# Editing a minibinder against DNA polymerase III subunit chi

The binder covers a patch of helices and loops on DNA polymerase III subunit chi from Pseudomonadota, where aromatic side chains lie beside charged ones.

Target sequence: MGVPQVDFYILAGSVDAVRLKFACGIIEQAFLDGRRVLAWTDDAPQLDALDDLLWTFADRSFVPHEKLATDATSEAPVALVAGASPLPAGYDVLVNLGSRSAPADVAIERIVEIVDADDTRRRQGRERFREYRERGWTQQHHNIASET

Starting binder, 64 residues: MSELEKFEEIFVKLLVESLGDKDKRKEAKKLFFKIAREEFGLSFGEQEEMYEKIWDKVEEKLKQ

Modelled complex:
């Protein structure tokens, strides 16, 4: 497996719930494309918020997923984890919603970074971008217009 | 009627009853995911197709 492709999505607002809802759309599309998705959060409250949003973000949506405990595995096409490495293996897409950089040894083809205008998340996102660049990873940026 | 068809009919009614209540709809989706996987062994693609058919029926009932 070559180096990951990193896609940064840069949102205009600073409300975390809006950022998480945007993530649900990305996760849904990856699932519909037949990909296995790992969504990575910092902590249990953020994990629970994402879990709830994946069930509720659209009335008609159905994104099969499970929250994983440390060292667990899942057959579900979408898995949600919180906390530090190591990350479970066997996923095609990492959706990084937390503050940590993806591990240097991650075996995944696409990393989705979702950052917004919050000062802390923006600064941490720039730090992650620099770290991935130093690793030689391919990166692209996508500016997302303001939501009304 | 097959067991799967009975499950589908029950679930259409459950979703209709859940309209206007996000918590009930969340629990219905979670129940569908559990039963479709554990009792019927549906692949995730089969689950998505069946869920879409169920929602089509829900929307038909709402038009009447």

All structures and binding effects here are computed, and none is measured. Each step edits the template, the best design so far, and is compared with it. Edited residues always belong to the binder, whose second and third helices supply the starting interface.

## Step 1

Arg25 forms a salt bridge with target Asp59, and Lys26 with target Asp52. Lys29 hydrogen-bonds to the target's backbone, while Phe44 lies against target Pro64 and Pro77. Are Arg25→Gln, Lys26→Glu, Lys29→Ile and Phe44→Leu bad news for predicted binding?

Result: Yes, very bad news. No reliable pose emerges. Losing positive charge opposite an acidic surface may be responsible.

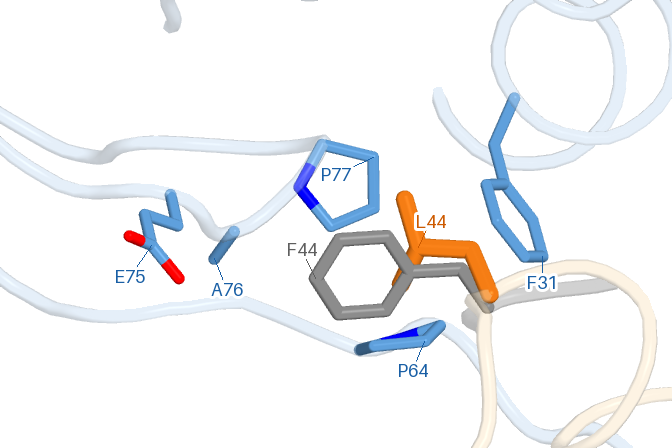
Phe44→Leu near target Pro64 and Pro77, overlaid on the template's pose, with the old side chain gray, the new one orange and target residues blue. These views use one predicted model apiece and draw its polar contacts as dashes; the text follows the consensus of the predictions, so the two can differ.

## Step 2

Lys22 grazes target Thr56, Lys26 pairs with target Asp52, and Lys30 and Phe32 meet target Trp55 and Phe62, respectively. Would Lys22→Phe, Lys26→Leu, Lys30→Arg and Phe32→Glu set the binder back?

Result: Yes, predicted binding worsens sharply, and the binder's placement becomes uncertain. Leucine cannot form a salt bridge, and glutamate probably suits an aromatic neighbor poorly.

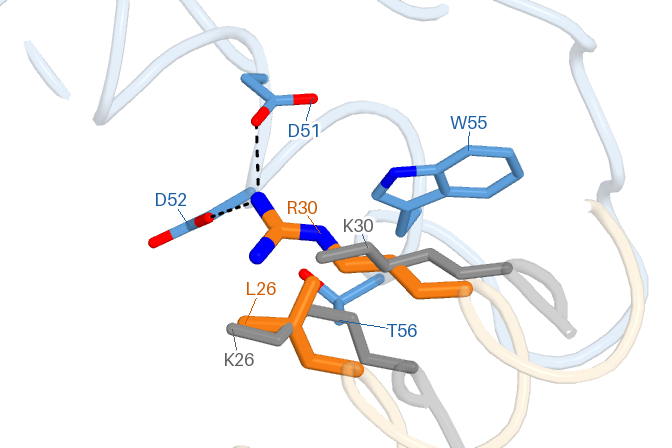
Lys26→Leu and Lys30→Arg beside target Asp52, Trp55 and Thr56.

## Step 3

Arg25 pairs with target Asp59, Arg37 skims target Glu66, Phe44 covers the target's prolines, and Tyr51 touches target Phe62. Do Arg25→Met, Arg37→Ala, Phe44→His and Tyr51→Ala give a tighter or looser predicted binder?

Result: Looser. Met25 and Ala37 make no lasting contact, while His44 keeps the prolines and Ala51 keeps target Phe62. Leaving target Asp59 without a polar partner at position 25 may contribute.

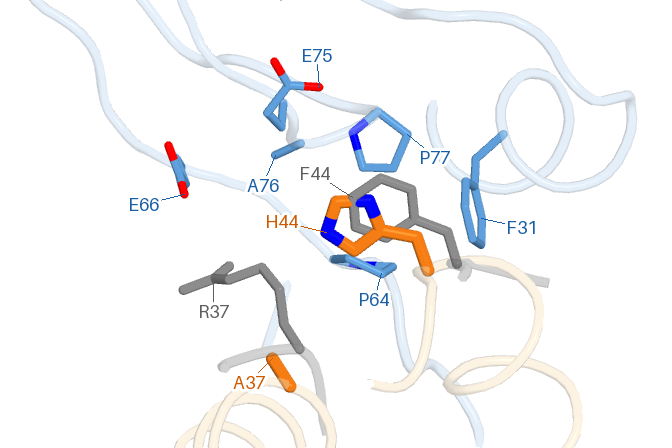
Phe44→His and Arg37→Ala near target Pro64, Glu66 and Pro77.

## Step 4

Lys29 hydrogen-bonds to the backbone of target Trp55, Ala58, Asp59 and Ser61. Is the predicted effect of Lys29→Gln positive, negative or null?

Result: Negative. Gln29 keeps the bonds to target Trp55 and Ser61 but loses the others. A shorter, neutral side chain probably serves this cluster of carbonyl oxygens less well than lysine's charged tip.

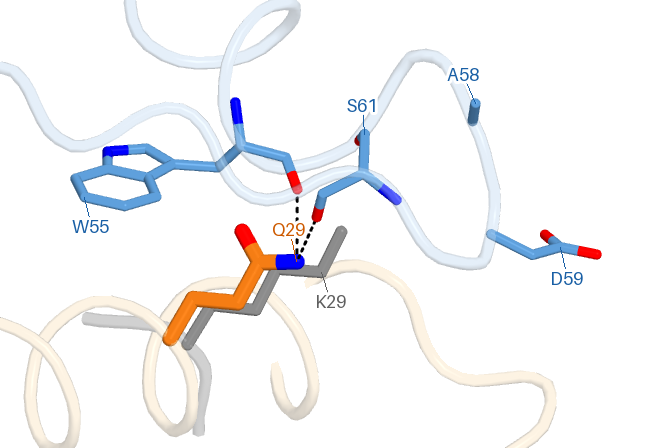
Lys29→Gln among target Trp55, Ala58, Asp59 and Ser61.

## Step 5

Asp56 forms a salt bridge with target Arg60. Is Asp56→Glu likely to harm binding?

Result: No, it is predicted to be neutral and is not kept. Glu56 only brushes that arginine, but the binder's Glu52 and Glu59 still pair with it, perhaps covering the loss.

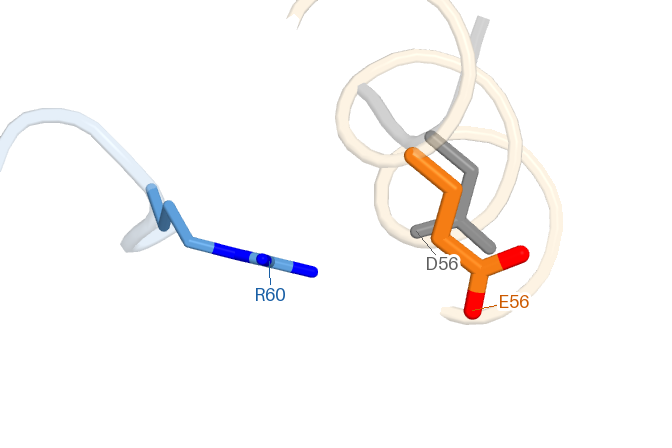
Asp56→Glu beside target Arg60.

## Step 6

Lys30 rests on target Trp55. Is Lys30→Arg bad news for predicted binding?

Result: Neither good nor bad, so the template stays. Arg30 rests on the same ring, suggesting that either long, positive side chain serves. Binder Tyr51 gains contacts with target Asp59 and Arg60, without evident benefit.

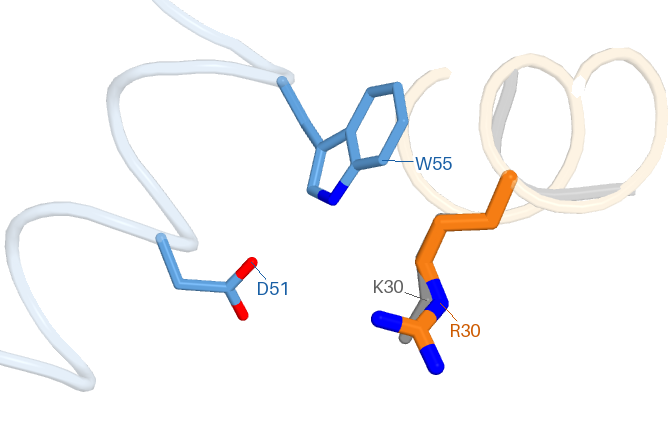
Lys30→Arg beside target Asp51 and Trp55.

## Step 7

Arg25 pairs with target Asp59, Gln47 touches target Phe62, and Asp56 and Glu59 pair with target Arg60. Would Arg25→Glu, Gln47→Asn, Asp56→Ala and Glu59→Ala be a move backward?

Result: Yes, a long way back in predicted binding, with no dependable pose. Glu25 would face a like charge while target Arg60 loses acidic partners, a plausibly costly combination.

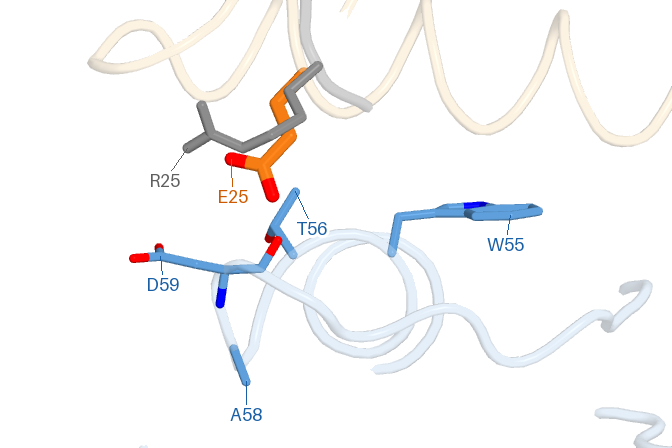
Arg25→Glu near target Thr56 and Asp59.

## Step 8

Lys29 engages the target's backbone, Lys30 target Trp55, Tyr51 target Phe62, and Glu52 target Arg60. Is the variant with Lys29→Gln, Lys30→Tyr, Tyr51→Phe and Glu52→Trp predicted to bind more tightly or more loosely?

Result: Far more loosely, without a settled position. Gln29 already hurts alone, and the bulky additions may compound the damage.

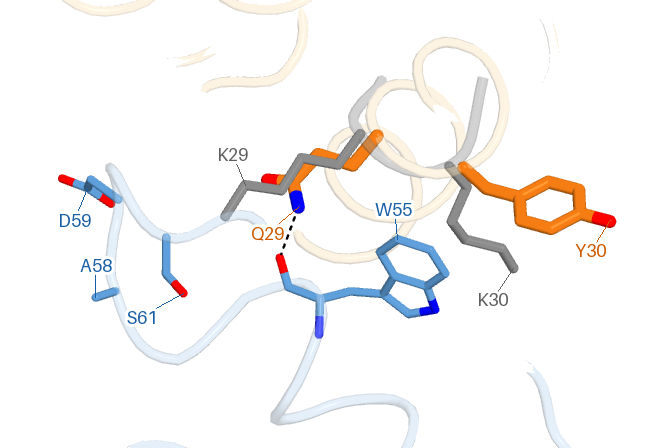
Lys29→Gln and Lys30→Tyr near target Trp55, Asp59 and Ser61.

## Step 9

Arg25 pairs with target Asp59, Lys30 touches target Trp55, and Glu48 touches target Leu32. The binder's own Trp55 lies against target Asp59 and Arg60. How do Arg25→His, Lys30→Trp, Glu48→Val and Trp55→Asn affect predicted affinity?

Result: Negatively. His25 trades the salt bridge for a backbone hydrogen bond, Trp30 keeps its contact, and Val48 shifts to target Phe31. Asn55 reaches only target Arg60, so reduced coverage of that loop may matter.

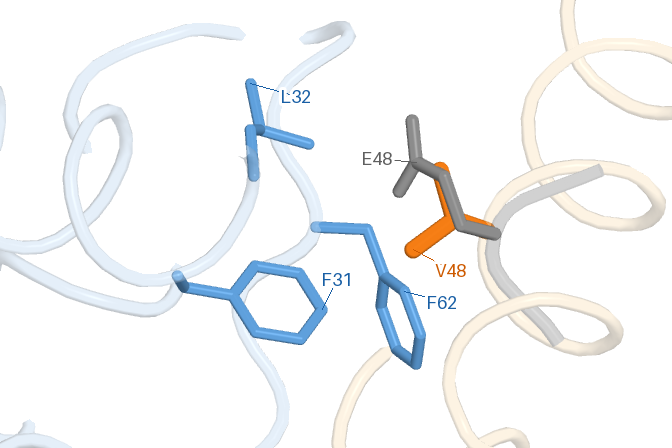
Glu48→Val near target Phe31, Leu32 and Phe62.

## Step 10

Arg25 pairs with target Asp59, Phe44 covers the target's prolines, and Asp56 and Glu59 pair with target Arg60. Are Arg25→Ala, Phe44→Gly, Asp56→Thr and Glu59→Arg likely to be harmful?

Result: Yes, severely so in the prediction, which yields no trustworthy pose. Glycine removes a packing ring and Arg59 would face another positive charge; either could contribute.

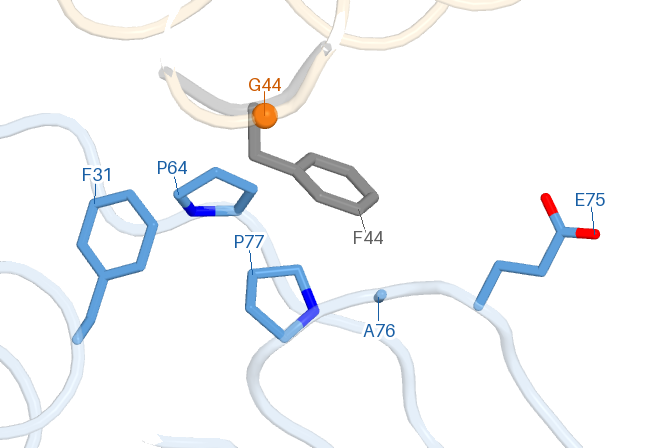
Phe44→Gly near target Pro64 and Pro77, overlaid on the template's pose.

## Step 11

Phe32, Phe33 and Tyr51 all touch target Phe62, and Asp56 pairs with target Arg60. Do Phe32→Glu, Phe33→Ile, Tyr51→Ser and Asp56→Glu spell bad news?

Result: Yes, predicted binding weakens. Ile33 and Ser51 retain their contacts, but Glu32 scarcely reaches target Phe62, and neither Glu56 nor binder Glu52 pairs with target Arg60. Thinner packing and lost charge pairing are plausible causes.

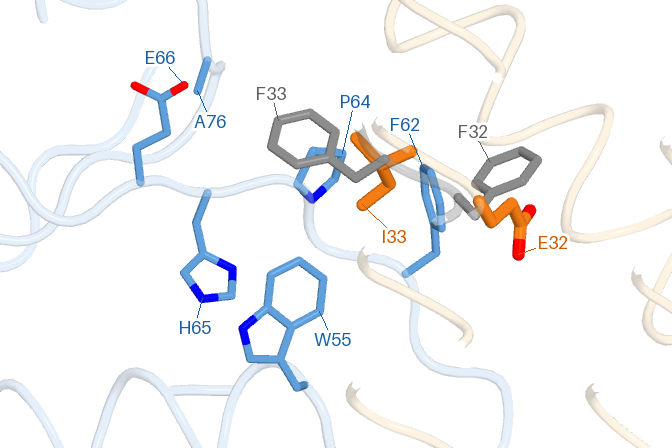
Phe33→Ile and Phe32→Glu around target Trp55, Phe62 and Pro64.

## Step 12

The binder's Trp55 lies against target Asp59 and Arg60. Would Trp55→Met be a setback?

Result: No, predicted binding improves, and this becomes the template. Met55 keeps both contacts, and binder Tyr51 and Glu59 settle against target Arg60, although Lys29 loses its bond to target Asp59. A slim, flexible, nonpolar chain may fit this loop better than a broad ring.

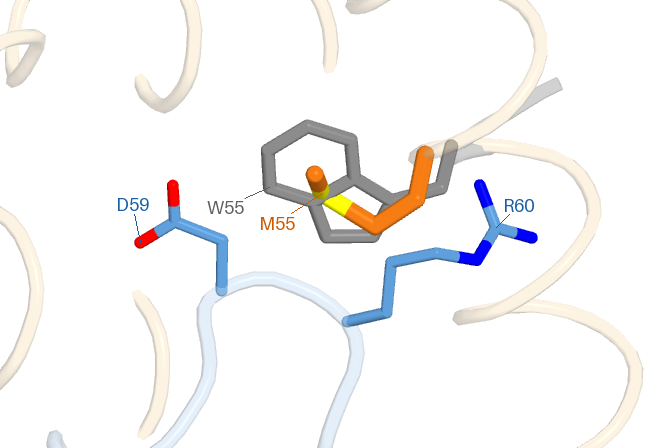
Trp55→Met beside target Asp59 and Arg60.

## Step 13

Lys26 pairs with target Asp52, Phe33 contacts target Trp55, Phe62 and Pro64, Glu48 meets target Phe31 and Leu32, and Asp56 pairs with target Arg60. Do Lys26→Leu, Phe33→Pro, Glu48→Gln and Asp56→Phe tighten or loosen predicted binding?

Result: They loosen it greatly, leaving the pose unresolved. Proline may distort the second helix, and the replacements at 26 and 56 cannot form salt bridges.

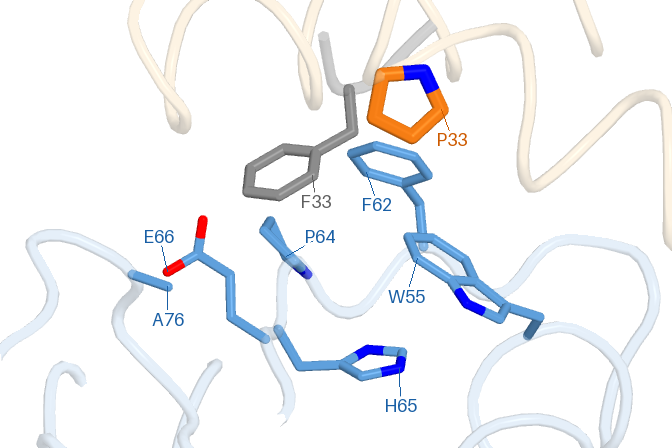
Phe33→Pro near target Trp55, Phe62 and Pro64.

## Step 14

Phe33 contacts target Trp55, Phe62 and Pro64, and Phe44 covers the target's prolines. Ile35 has no stable target contact, and Glu52 now only grazes target Arg60. Is the predicted effect of Phe33→Leu, Ile35→Arg, Phe44→Tyr and Glu52→Asn positive, negative or null?

Result: Positive, and all are carried forward. Leu33 holds target Phe62 and Pro64, Tyr44 keeps the prolines, and Arg35 stays clear. Asn52 makes a backbone hydrogen bond with target Arg60, which may help, though no edit is tested alone.

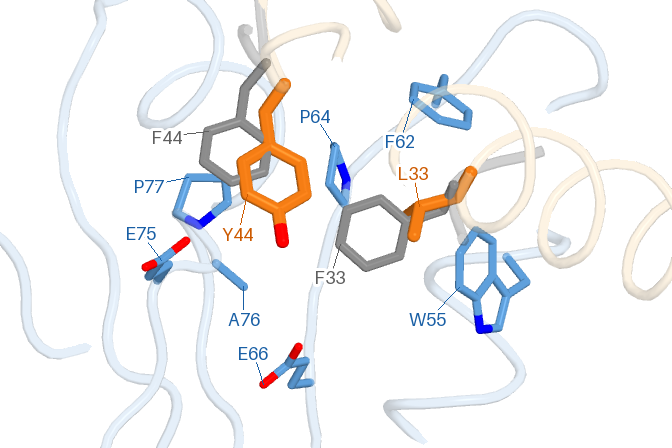
Phe44→Tyr and Phe33→Leu near target Phe62, Pro64 and Pro77.

## Step 15

Arg25 pairs with target Asp59, Glu48 touches target Phe31, Leu32 and Phe62, and Tyr51 contacts target Asp59, Arg60 and Phe62. Lys53 makes no lasting contact. Are Arg25→Gln, Glu48→Thr, Tyr51→Ala and Lys53→Arg likely to hurt?

Result: No, they are predicted to help, and all enter the template. Gln25 hydrogen-bonds to target Asp59, Thr48 makes only glancing contact, and Arg53 makes none. Ala51 keeps target Phe62, which binder Leu15 and Lys29 now reach too. Smaller side chains may let that ring nestle closer, but the credit belongs to the group.

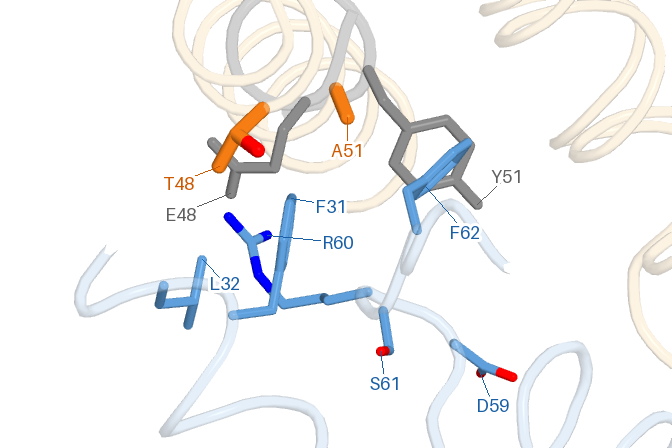
Tyr51→Ala and Glu48→Thr near target Phe31, Leu32, Arg60 and Phe62.

## Step 16

Lys26 pairs with target Asp52, Lys30 touches target Trp55, and Phe32 and Met55 touch target Phe62. Are Lys26→Pro, Lys30→Arg, Phe32→Tyr and Met55→Lys bad news for predicted binding?

Result: Yes, very bad, and no convincing pose remains. Arg30 is harmless alone in an earlier template, so likelier causes include proline within a helix and Lys55 beside target Arg60.

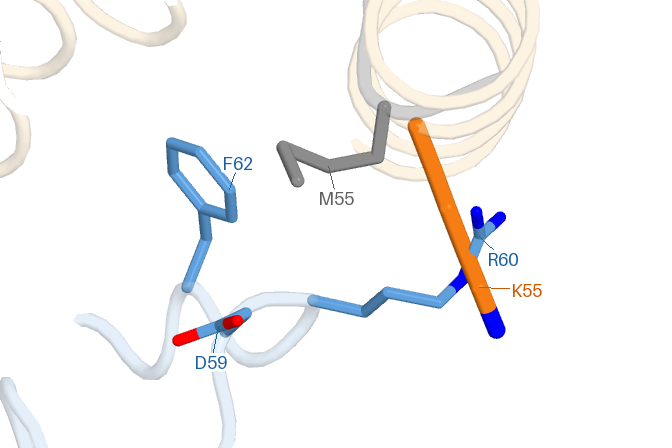
Met55→Lys near target Asp59, Arg60 and Phe62, overlaid on the template's pose.

## Step 17

Ala28 has no regular contact with the target. Would Ala28→Val lose ground?

Result: No, predicted binding stands about still, and the edit is not kept. Val28 does not engage the target either, which probably explains the indifference.

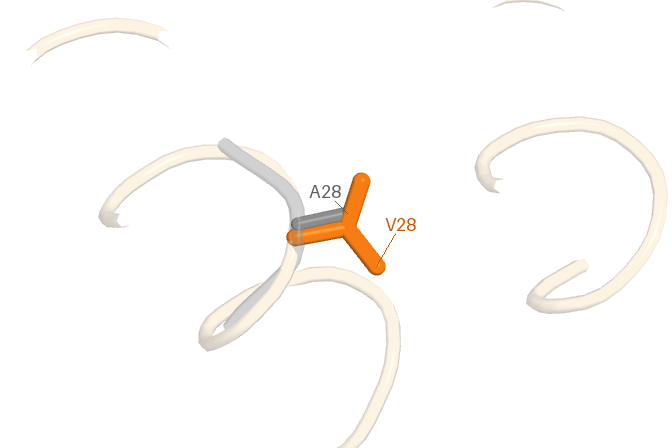
Ala28→Val, with no target residue near enough to draw.

## Step 18

Leu19 skims target Asp59, Tyr44 covers target Phe31 and the prolines, Thr48 grazes target Phe31 and Leu32, and Met55 contacts target Asp59, Arg60 and Phe62. Do Leu19→Ala, Tyr44→Phe, Thr48→Val and Met55→Tyr make a tighter or looser predicted binder?

Result: Much looser. Ala19 loses contact, Phe44 keeps the prolines, and Val48 meets target Phe31 and Phe62. Tyr55 bonds to target Ser61's backbone but leaves target Asp59, as does binder Gln25. Binder Leu15 and Lys29 lose target Phe62, so added bulk may be disturbing the fit.

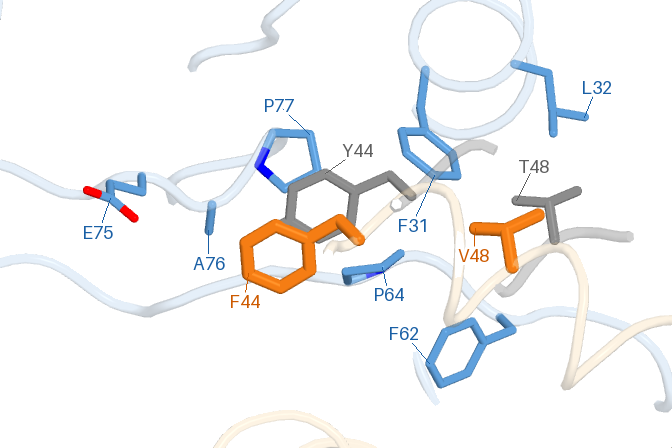
Tyr44→Phe and Thr48→Val near target Phe31, Phe62, Pro64 and Pro77.

## Step 19

Lys29 bonds to the backbone of target Trp55, Ala58, Asp59 and Ser61. Is the predicted effect of Lys29→Arg positive, negative or null?

Result: Strongly negative. Arg29 loses the bond to target Trp55, while binder Gln25 and Met55 lose target Asp59. Charge is preserved, so the site probably also needs lysine's compact tip.

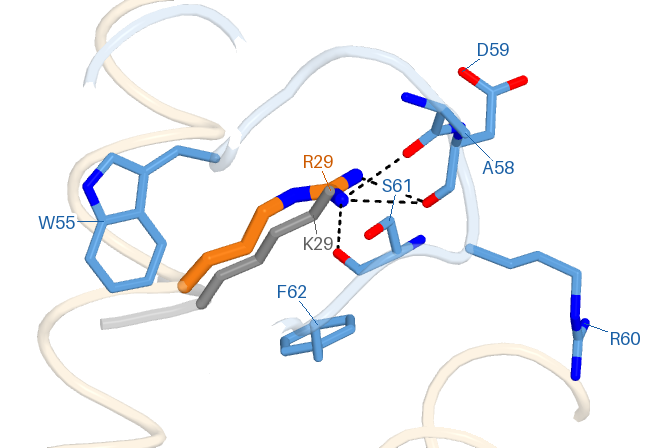
Lys29→Arg among target Trp55, Ala58, Asp59 and Ser61.

## The best design and what the target wants

The best design combines the edits from steps 12, 14 and 15. It has a confidently modelled interface and is predicted to bind far better than the start.

Final sequence: MSELEKFEEIFVKLLVESLGDKDKQKEAKKLFLKRAREEFGLSYGEQTEMANRIMDKVEEKLKQ

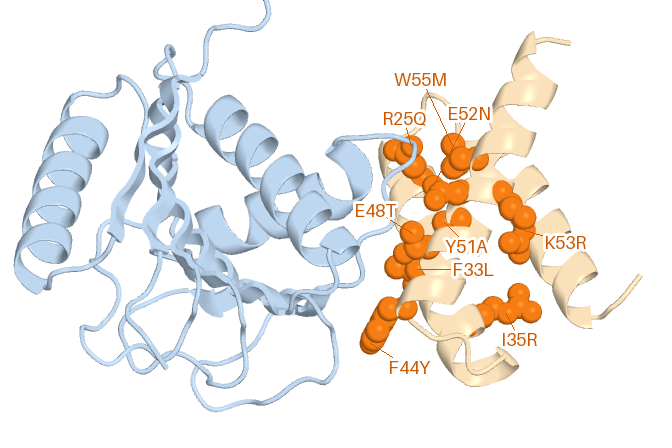
The final complex, with the target pale blue, the binder pale orange and the changed side chains as orange spheres.

The predictions favor lysine at binder position 29, bonding to the target's backbone between Trp55 and Ser61; neither glutamine nor arginine replaces it well. They also favor flexible, nonpolar methionine at binder position 55, against target Asp59, Arg60 and Phe62.

Evidence elsewhere comes mostly from grouped edits. The favored binder surrounds target Phe62 with nonpolar Leu15, Phe32, Leu33 and small Ala51, and lays aromatic Tyr44 over target Pro64 and Pro77. Its Lys26 pairs with target Asp52, its polar Gln25 bonds to target Asp59, and lysine or arginine at 30 rests on target Trp55. Its acidic Asp56 and Glu59, joined by Asn52, hold target Arg60.

The predictions discourage proline in the second helix, glutamate at binder positions 25, 26 or 32, and positive charge facing target Arg60.